# Nanobody mutations against an NADP oxidoreductase

The target is an NADP oxidoreductase from Actinomycetes.

Target sequence: MKVSVIGAGAIGGNIARLLSEAGHDVLIADARGPESVDSAVTAAGAHPVELTAATKERDVVILAIPFGVQPKLKELVETAPESTVVVDTSNYYPTLNGHIPAVVDGQVESLWSQEQLGRPIVKAWNAALAETQRSKGKPAGSADRIAIPVAGDSAEARATVMALVDDTGFDAYDAGLLAQSWRQQPGTPAYCTELGMEDLGRALAAAEKDRAPATRDRLMAHFGSLAAMPSHEETVATNRAAHQ

Starting nanobody, numbered sequentially rather than by an antibody scheme: EVQLVESGGGLVQAGGSLRLFCAASGFTFGFDAMAWLRQAPGKRREWVAYIFEGGMTMYADSVRDRFTISRDNAKNTVSLQMNSLKPEDTAIYFCAASYDSNNYEDVFQDETIHWGQGTQVTVSS

Predicted structure:
Amino acid sequence: MKVSVIGAGAIGGNIARLLSEAGHDVLIADARGPESVDSAVTAAGAHPVELTAATKERDVVILAIPFGVQPKLKELVETAPESTVVVDTSNYYPTLNGHIPAVVDGQVESLWSQEQLGRPIVKAWNAALAETQRSKGKPAGSADRIAIPVAGDSAEARATVMALVDDTGFDAYDAGLLAQSWRQQPGTPAYCTELGMEDLGRALAAAEKDRAPATRDRLMAHFGSLAAMPSHEETVATNRAAHQ
Amino acid sequence: EVQLVESGGGLVQAGGSLRLFCAASGFTFGFDAMAWLRQAPGKRREWVAYIFEGGMTMYADSVRDRFTISRDNAKNTVSLQMNSLKPEDTAIYFCAASYDSNNYEDVFQDETIHWGQGTQVTVSS
């Protein structure tokens, strides 16, 4: 497929590398320009381009930028063909993104993103840590393969993104409509807990919308109180423990 | 490519003050977070203070009310004002930055943080 990744940080770089290795036609863009892209990503076959070229004649555009930056991308995203599937990989955290009144008042993060970008989106890859995405993928059919939830309002768009999730080494879980994507937000049982398909389905079903922001904020405070940086495994264990 | 350069370390007597400075380059969307961490001999590296793009700050309990982190987003600089220094503040102090982290937890992981080379702070009794 013809895929663009916007944002060349840890998340965007990993997705672009993995999709290039899977044989997709991948463009990668960052506001710093094409020369800022890590050589490991370009060696995998991703083609660095200017932001203004990143949306032209693409099947999928993947946004791997901070949640609060998305309003600034509306005009760029509008240049993409109407048939282009737009993917949002981001999460809302007050400590990172500041106070966003609508989201604080309970708007589903993906619905806010959709409003800011002015077009339909698919939510994917938001519920896996950067290190999970970098190193924990396995071939299709592997036992204990980690699953990633995919939410969006078009069944065809979800299926398209689910195929890309599979190509990045993860099982794709059809998480249904975008209005239900709060089930994969920070502070929910599914969020960054490295679950297989069956356990992920149970975690999504167990999510509690009204409690998720408080759980997110307790987790942020917990990580902020630690005297030493946690390991990846400690981080996953902490996220899991928050829902016991 | 993100580059971080620390300065301002040195020797100071207990009760004294130092100001650390960090210059960061190679970043266009802004850093999600900039931080100071420290490592005393034989200890694990520990976080000291964070400052986020929106201006929110967080401090380790051991330095709260004595240290102040600030940033200049236009220059991509962060500083740490350290007052009422104690011998237990003796450590190598590292500037760190995290960007394009979709997950708050990634800010706290070594694999996603860009580091400087460090500057020594020594507090004598």

All structures and binding outcomes on this page are computed predictions, not measurements.

## 1. Y104M/F108M

Y104M/F108M, in the binder's CDR3, leaves predicted affinity about level with the start. M104 keeps the tyrosine's contacts with target M220 and F223 but loses Y93 and L96, while M108 retains only target M229. New hydrogen bonds elsewhere, including binder Y99 to target D30, may offset the reduced packing. The starting design remains the baseline.

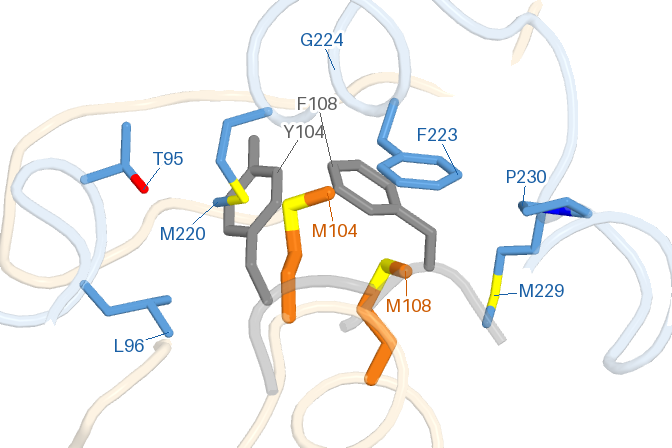
Y104M/F108M near target M220, F223 and M229, with old side chains gray, new ones orange and target residues blue. In every panel, a dashed line is a polar contact in that particular model; the text follows the consensus of the predictions, so the two can differ.

## 2. F29Y/M56N

F29Y/M56N gives a predicted gain and becomes the baseline. In CDR1, residue 29 stays against target A31 and trades V69 for R32. In CDR2, N56 lies against target T95 as the methionine did, and its amide adds a hydrogen bond to that residue's backbone. Binder Q109 also bonds to target H232. The added polar contacts may help, but neither mutation is tested alone.

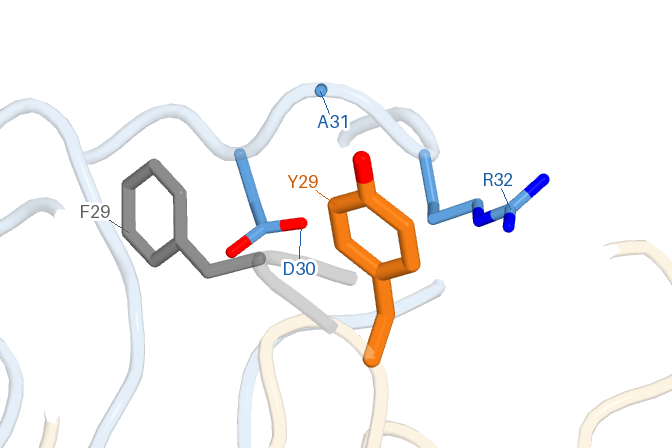
F29Y beside target D30, A31 and R32, with the old binder laid onto the new pose.

## 3. N102L/Y104F/D110E

Predicted affinity is higher with N102L/Y104F/D110E, and all three mutations carry forward. L102 gives up the asparagine's hydrogen bonds to target T89 but reaches A64, I65 and P66, a nonpolar patch suited to leucine. F104 keeps a ring against target Y93, T95 and M220 and adds L96, though its backbone bond to Y93 is absent here. E110 rests on target M229 as the aspartate did.

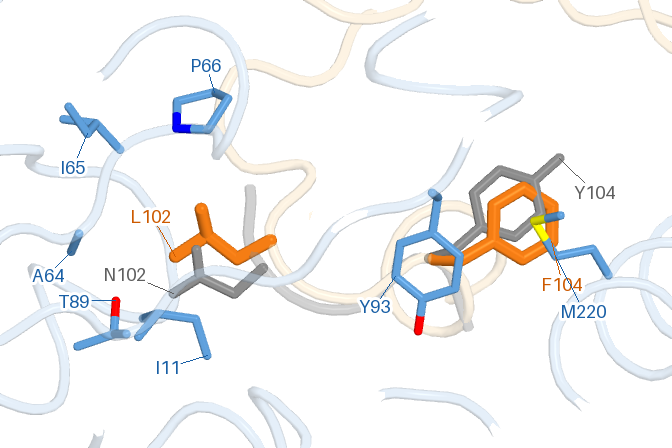
N102L/Y104F among target I11, A64, I65, P66, T89, Y93 and M220.

## 4. Y29E/D100W

Y29E/D100W makes little predicted difference, so the baseline stands. Where binder D100 lay against target G9, the much larger tryptophan spreads over G7, D30, A31, I65 and P66. Meanwhile E29 loses the tyrosine's contact with target A31 and finds no lasting partner. The two effects may cancel, or both may be small.

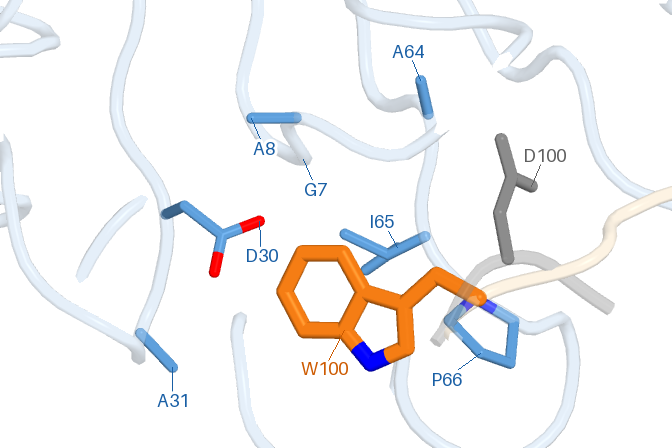
D100W with target G7, D30, A31, I65 and P66.

## 5. Y29H/L102N

Y29H/L102N is computed to be roughly neutral and is not kept. H29 loses hold of target A31. Restoring N102 exchanges the packing against target A64, I65 and P66 for a hydrogen bond to T89. This site appears to accept either a nonpolar or a neutral polar side chain of this size, which cautions against crediting leucine alone for design 3.

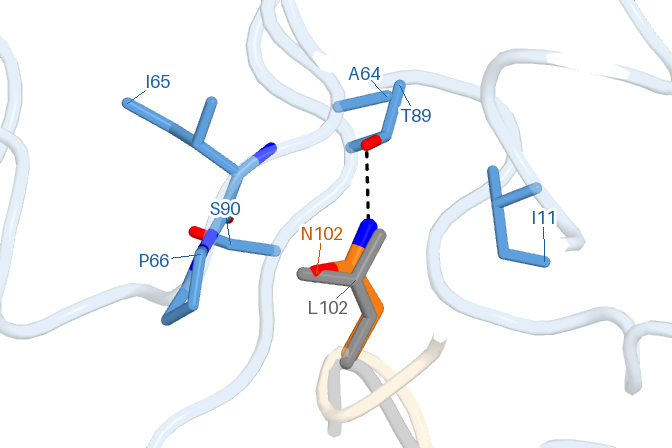
L102N among target I11, A64, I65, P66, T89 and S90.

## 6. N56R/Y99S/F104S

N56R/Y99S/F104S brings a predicted loss, leaving the baseline unchanged. R56 touches target T95 but lacks the bond that N56 makes, in this baseline, to the backbone of target P94. S99 no longer reaches target R32. S104 still meets target Y93, L96 and M220, but serine offers far less nonpolar surface than phenylalanine, and neighboring binder E105 loses its bond to Y93. Any of these changes could contribute.

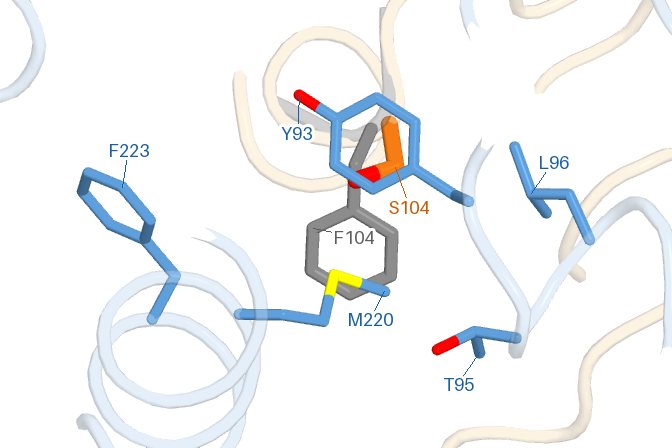
F104S with target Y93, T95, L96, M220 and F223.

## 7. Y29W/F52D

With Y29W/F52D, predicted affinity is lower, and the pair is dropped. W29 leaves target A31 and only grazes S36. In CDR2, F52 had covered target T95 and L96, whereas D52 hardly reaches L96. Replacing a ring with a short, charged group beside a leucine is a plausible cost, although the tryptophan may share the blame.

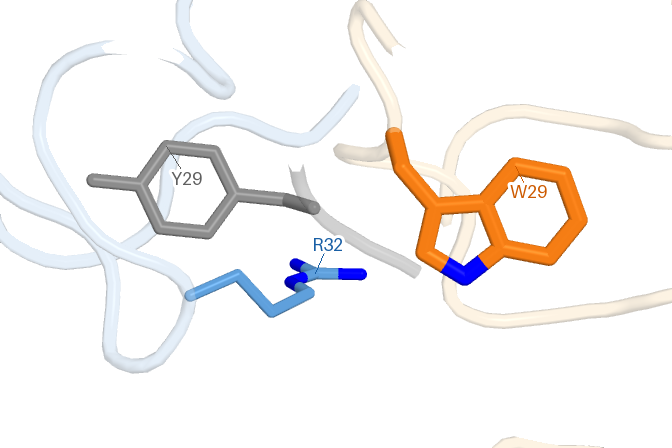
Y29W near target R32, with the old binder laid onto the new pose.

## 8. Y29W/L102R/E105Y

Y29W/L102R/E105Y produces a large predicted loss, and the baseline holds. W29 this time adds contacts with target L51, I65 and V69. R102 loses the nonpolar patch at target A64 to P66 and brings a charge beside I11. Y105 keeps a hydrogen bond to target N239 and adds packing, but lacks the glutamate's bonds to Y93 and Y191. Enclosing a charge and disrupting this polar network may outweigh the extra contact.

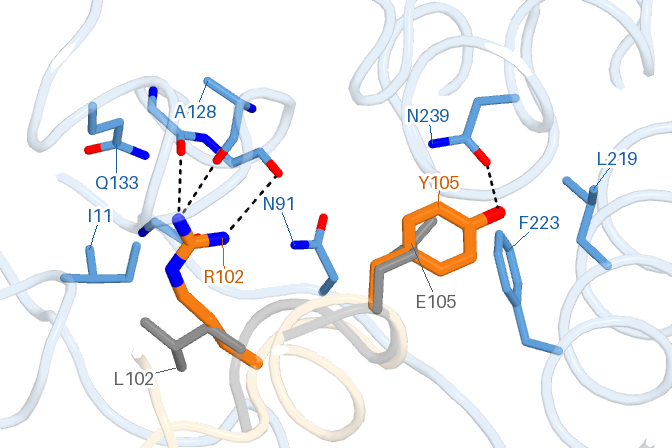
L102R/E105Y among target I11, T89, N91, L219, F223 and N239.

## 9. N56G/N103D

N56G/N103D is computed to be strongly unfavorable and is discarded. G56 has no side chain to bond to the backbone of target P94. D103 keeps a bond to target Y191 and gains N91, but loses the backbone of N126, perhaps because a carboxylate cannot donate a hydrogen bond as an amide can. Binder framework residue W47 also loses target G224 and L226, so the disturbance extends beyond the mutated sites.

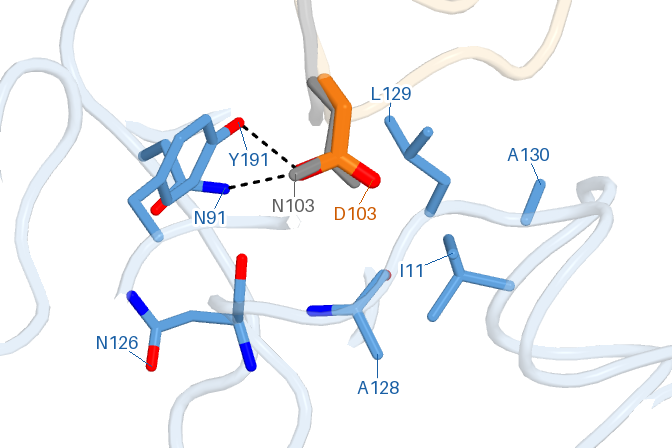
N103D with target N91, N126, L129 and Y191.

## 10. D32W/Q109F

Predicted affinity falls with D32W/Q109F, so neither mutation is kept. W32 settles against target P66, which the aspartate only brushed. F109 lies against target E131 and H232, where the glutamine made glancing contact. A ring may suit these polar neighbors poorly, but the contacts do not clearly explain the loss.

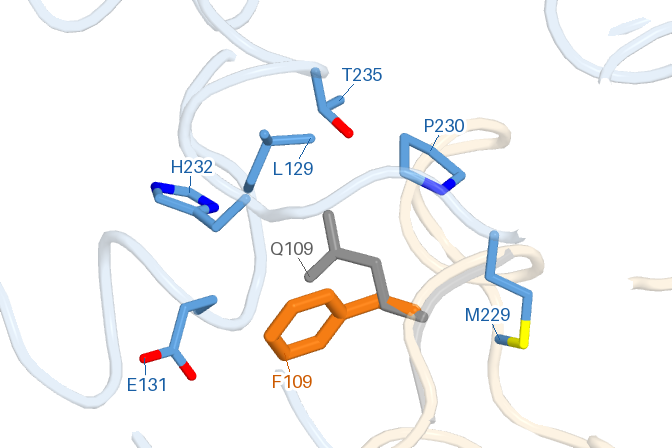
Q109F near target E131, M229, P230, H232 and T235.

## 11. N103H/V107L

N103H/V107L is computed to be favorable and becomes the baseline. H103 preserves the bond to the backbone of target N126, adds one to the backbone of A128, and fits against I11, L129 and Y191, although the hydrogen bond to Y191 goes. L107 skims target L96, as valine did, and now M229 too. Binder Q109 also gains bonds to target P230 and T235. The histidine's contacts change more, but either mutation could be responsible.

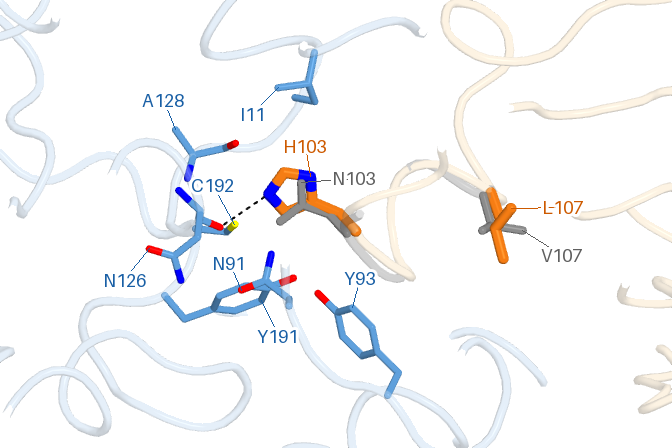
N103H/V107L with target I11, N126, A128 and Y191.

## 12. Y99D/H103L

Y99D/H103L yields neither a predicted gain nor a loss, and the baseline stays. D99 adds a salt bridge to target R32, against which the tyrosine simply rested. L103 touches the same target residues as histidine but cannot bond to the N126 and A128 backbones. Binder D100 also loses its bonds to target A8 and G9. The salt bridge may compensate for these losses.

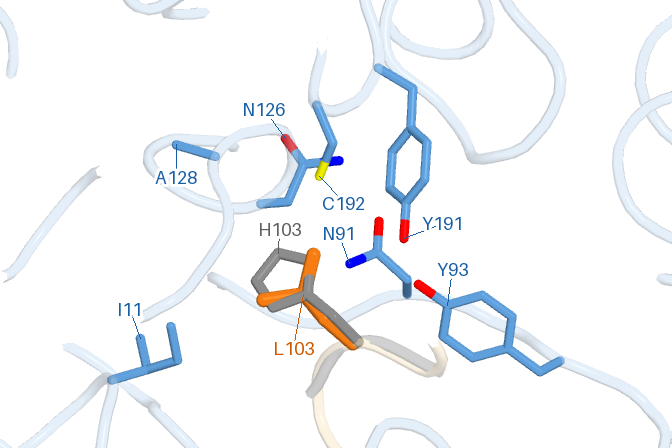
H103L among target I11, N126, A128 and Y191.

## 13. S101V/E111N

A predicted gain follows S101V/E111N, which joins the baseline. V101, like the serine, makes only faint contact with target P66 and L96. Binder E111 sat at the edge of contact with target E131, another acid, whereas N111 forms a hydrogen bond to it. Replacing a like charge with a neutral donor is a reasonable explanation, though a contribution from valine cannot be excluded.

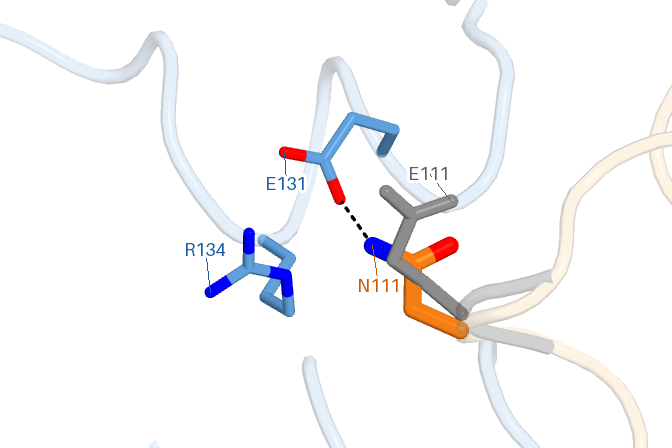
E111N beside target E131 and R134.

## 14. H103N/Q109G

Predicted affinity is essentially unchanged by H103N/Q109G, which is not carried forward. N103 bonds to target N91 and Y191 in place of the N126 and A128 backbones. G109 loses the glutamine's bonds to target P230 and T235. This suggests that asparagine is a workable alternative at 103 and that the Q109 bonds are dispensable.

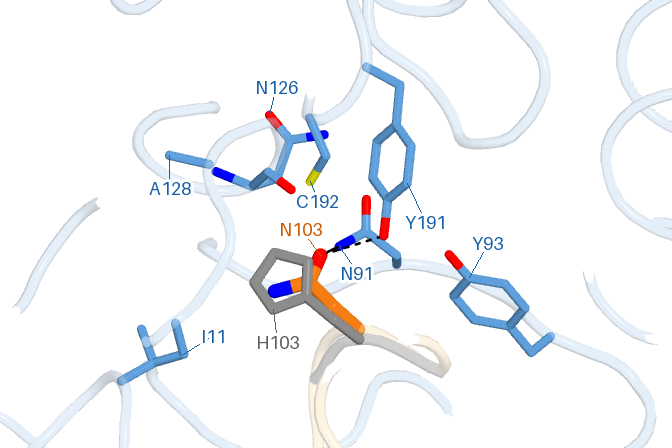
H103N with target N91, N126, A128 and Y191.

## 15. L107V/I113R

L107V/I113R results in a predicted loss, and the baseline is retained. V107 stays loosely near target L96 but loses the leucine's light touch on M229. R113, like the isoleucine, only brushes target M229. These marginal contacts do not explain the outcome.

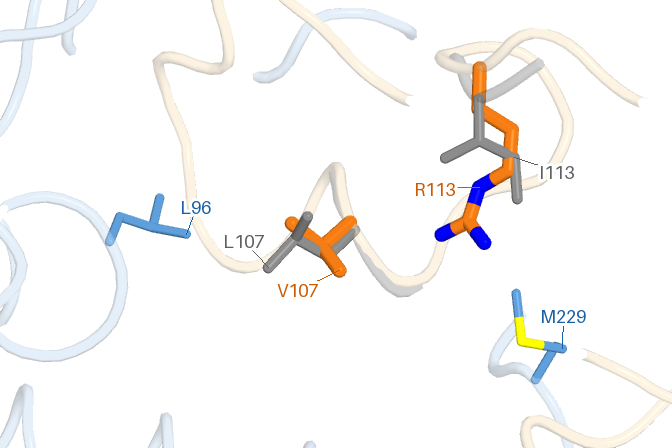
L107V/I113R near target L96 and M229.

## Final design and what the target favors

Design 13 is the best overall, with a large predicted gain over the start and a confidently modelled interface. It carries F29Y/M56N/S101V/N102L/N103H/Y104F/V107L/D110E/E111N.

Final sequence: EVQLVESGGGLVQAGGSLRLFCAASGFTYGFDAMAWLRQAPGKRREWVAYIFEGGNTMYADSVRDRFTISRDNAKNTVSLQMNSLKPEDTAIYFCAASYDVLHFEDLFQENTIHWGQGTQVTVSS

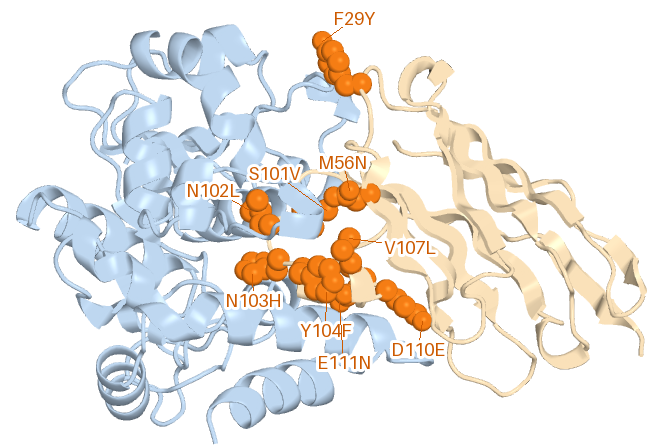
The final complex, with the target pale blue, the binder pale orange and side chains that differ from the start as orange spheres.

Binder CDR3 residues 102 to 105 form the core of the modelled interface. Because every design combines mutations, the preferences at single positions are inferences. The predictions favor a medium-sized, uncharged residue at 102, either leucine or asparagine, beside target I11. At 103 they favor histidine against the target's N126 and A128 backbones, while tolerating asparagine or leucine. Position 104 suits a large hydrophobic side chain near target M220, and 105 suits glutamate bonded to target Y191 and N239.

Around this core, the predictions favor binder F52 over target T95 and L96, N56 bonding to the nearby target backbone, and a neutral amide at 111 facing target E131. Binder L107 and I113 are worth retaining despite their light contacts, as is framework W47 against target G224 and L226. Binder position 29 appears more permissive.

The changes to avoid are those seen in predicted losses: above all R102, D103 or Y105 in the binder's core, and also small polar replacements for the rings at 52 and 104, or losing the amide at 56. Extra bulk is no reliable route to higher predicted affinity, since no design that introduces tryptophan improves on its baseline.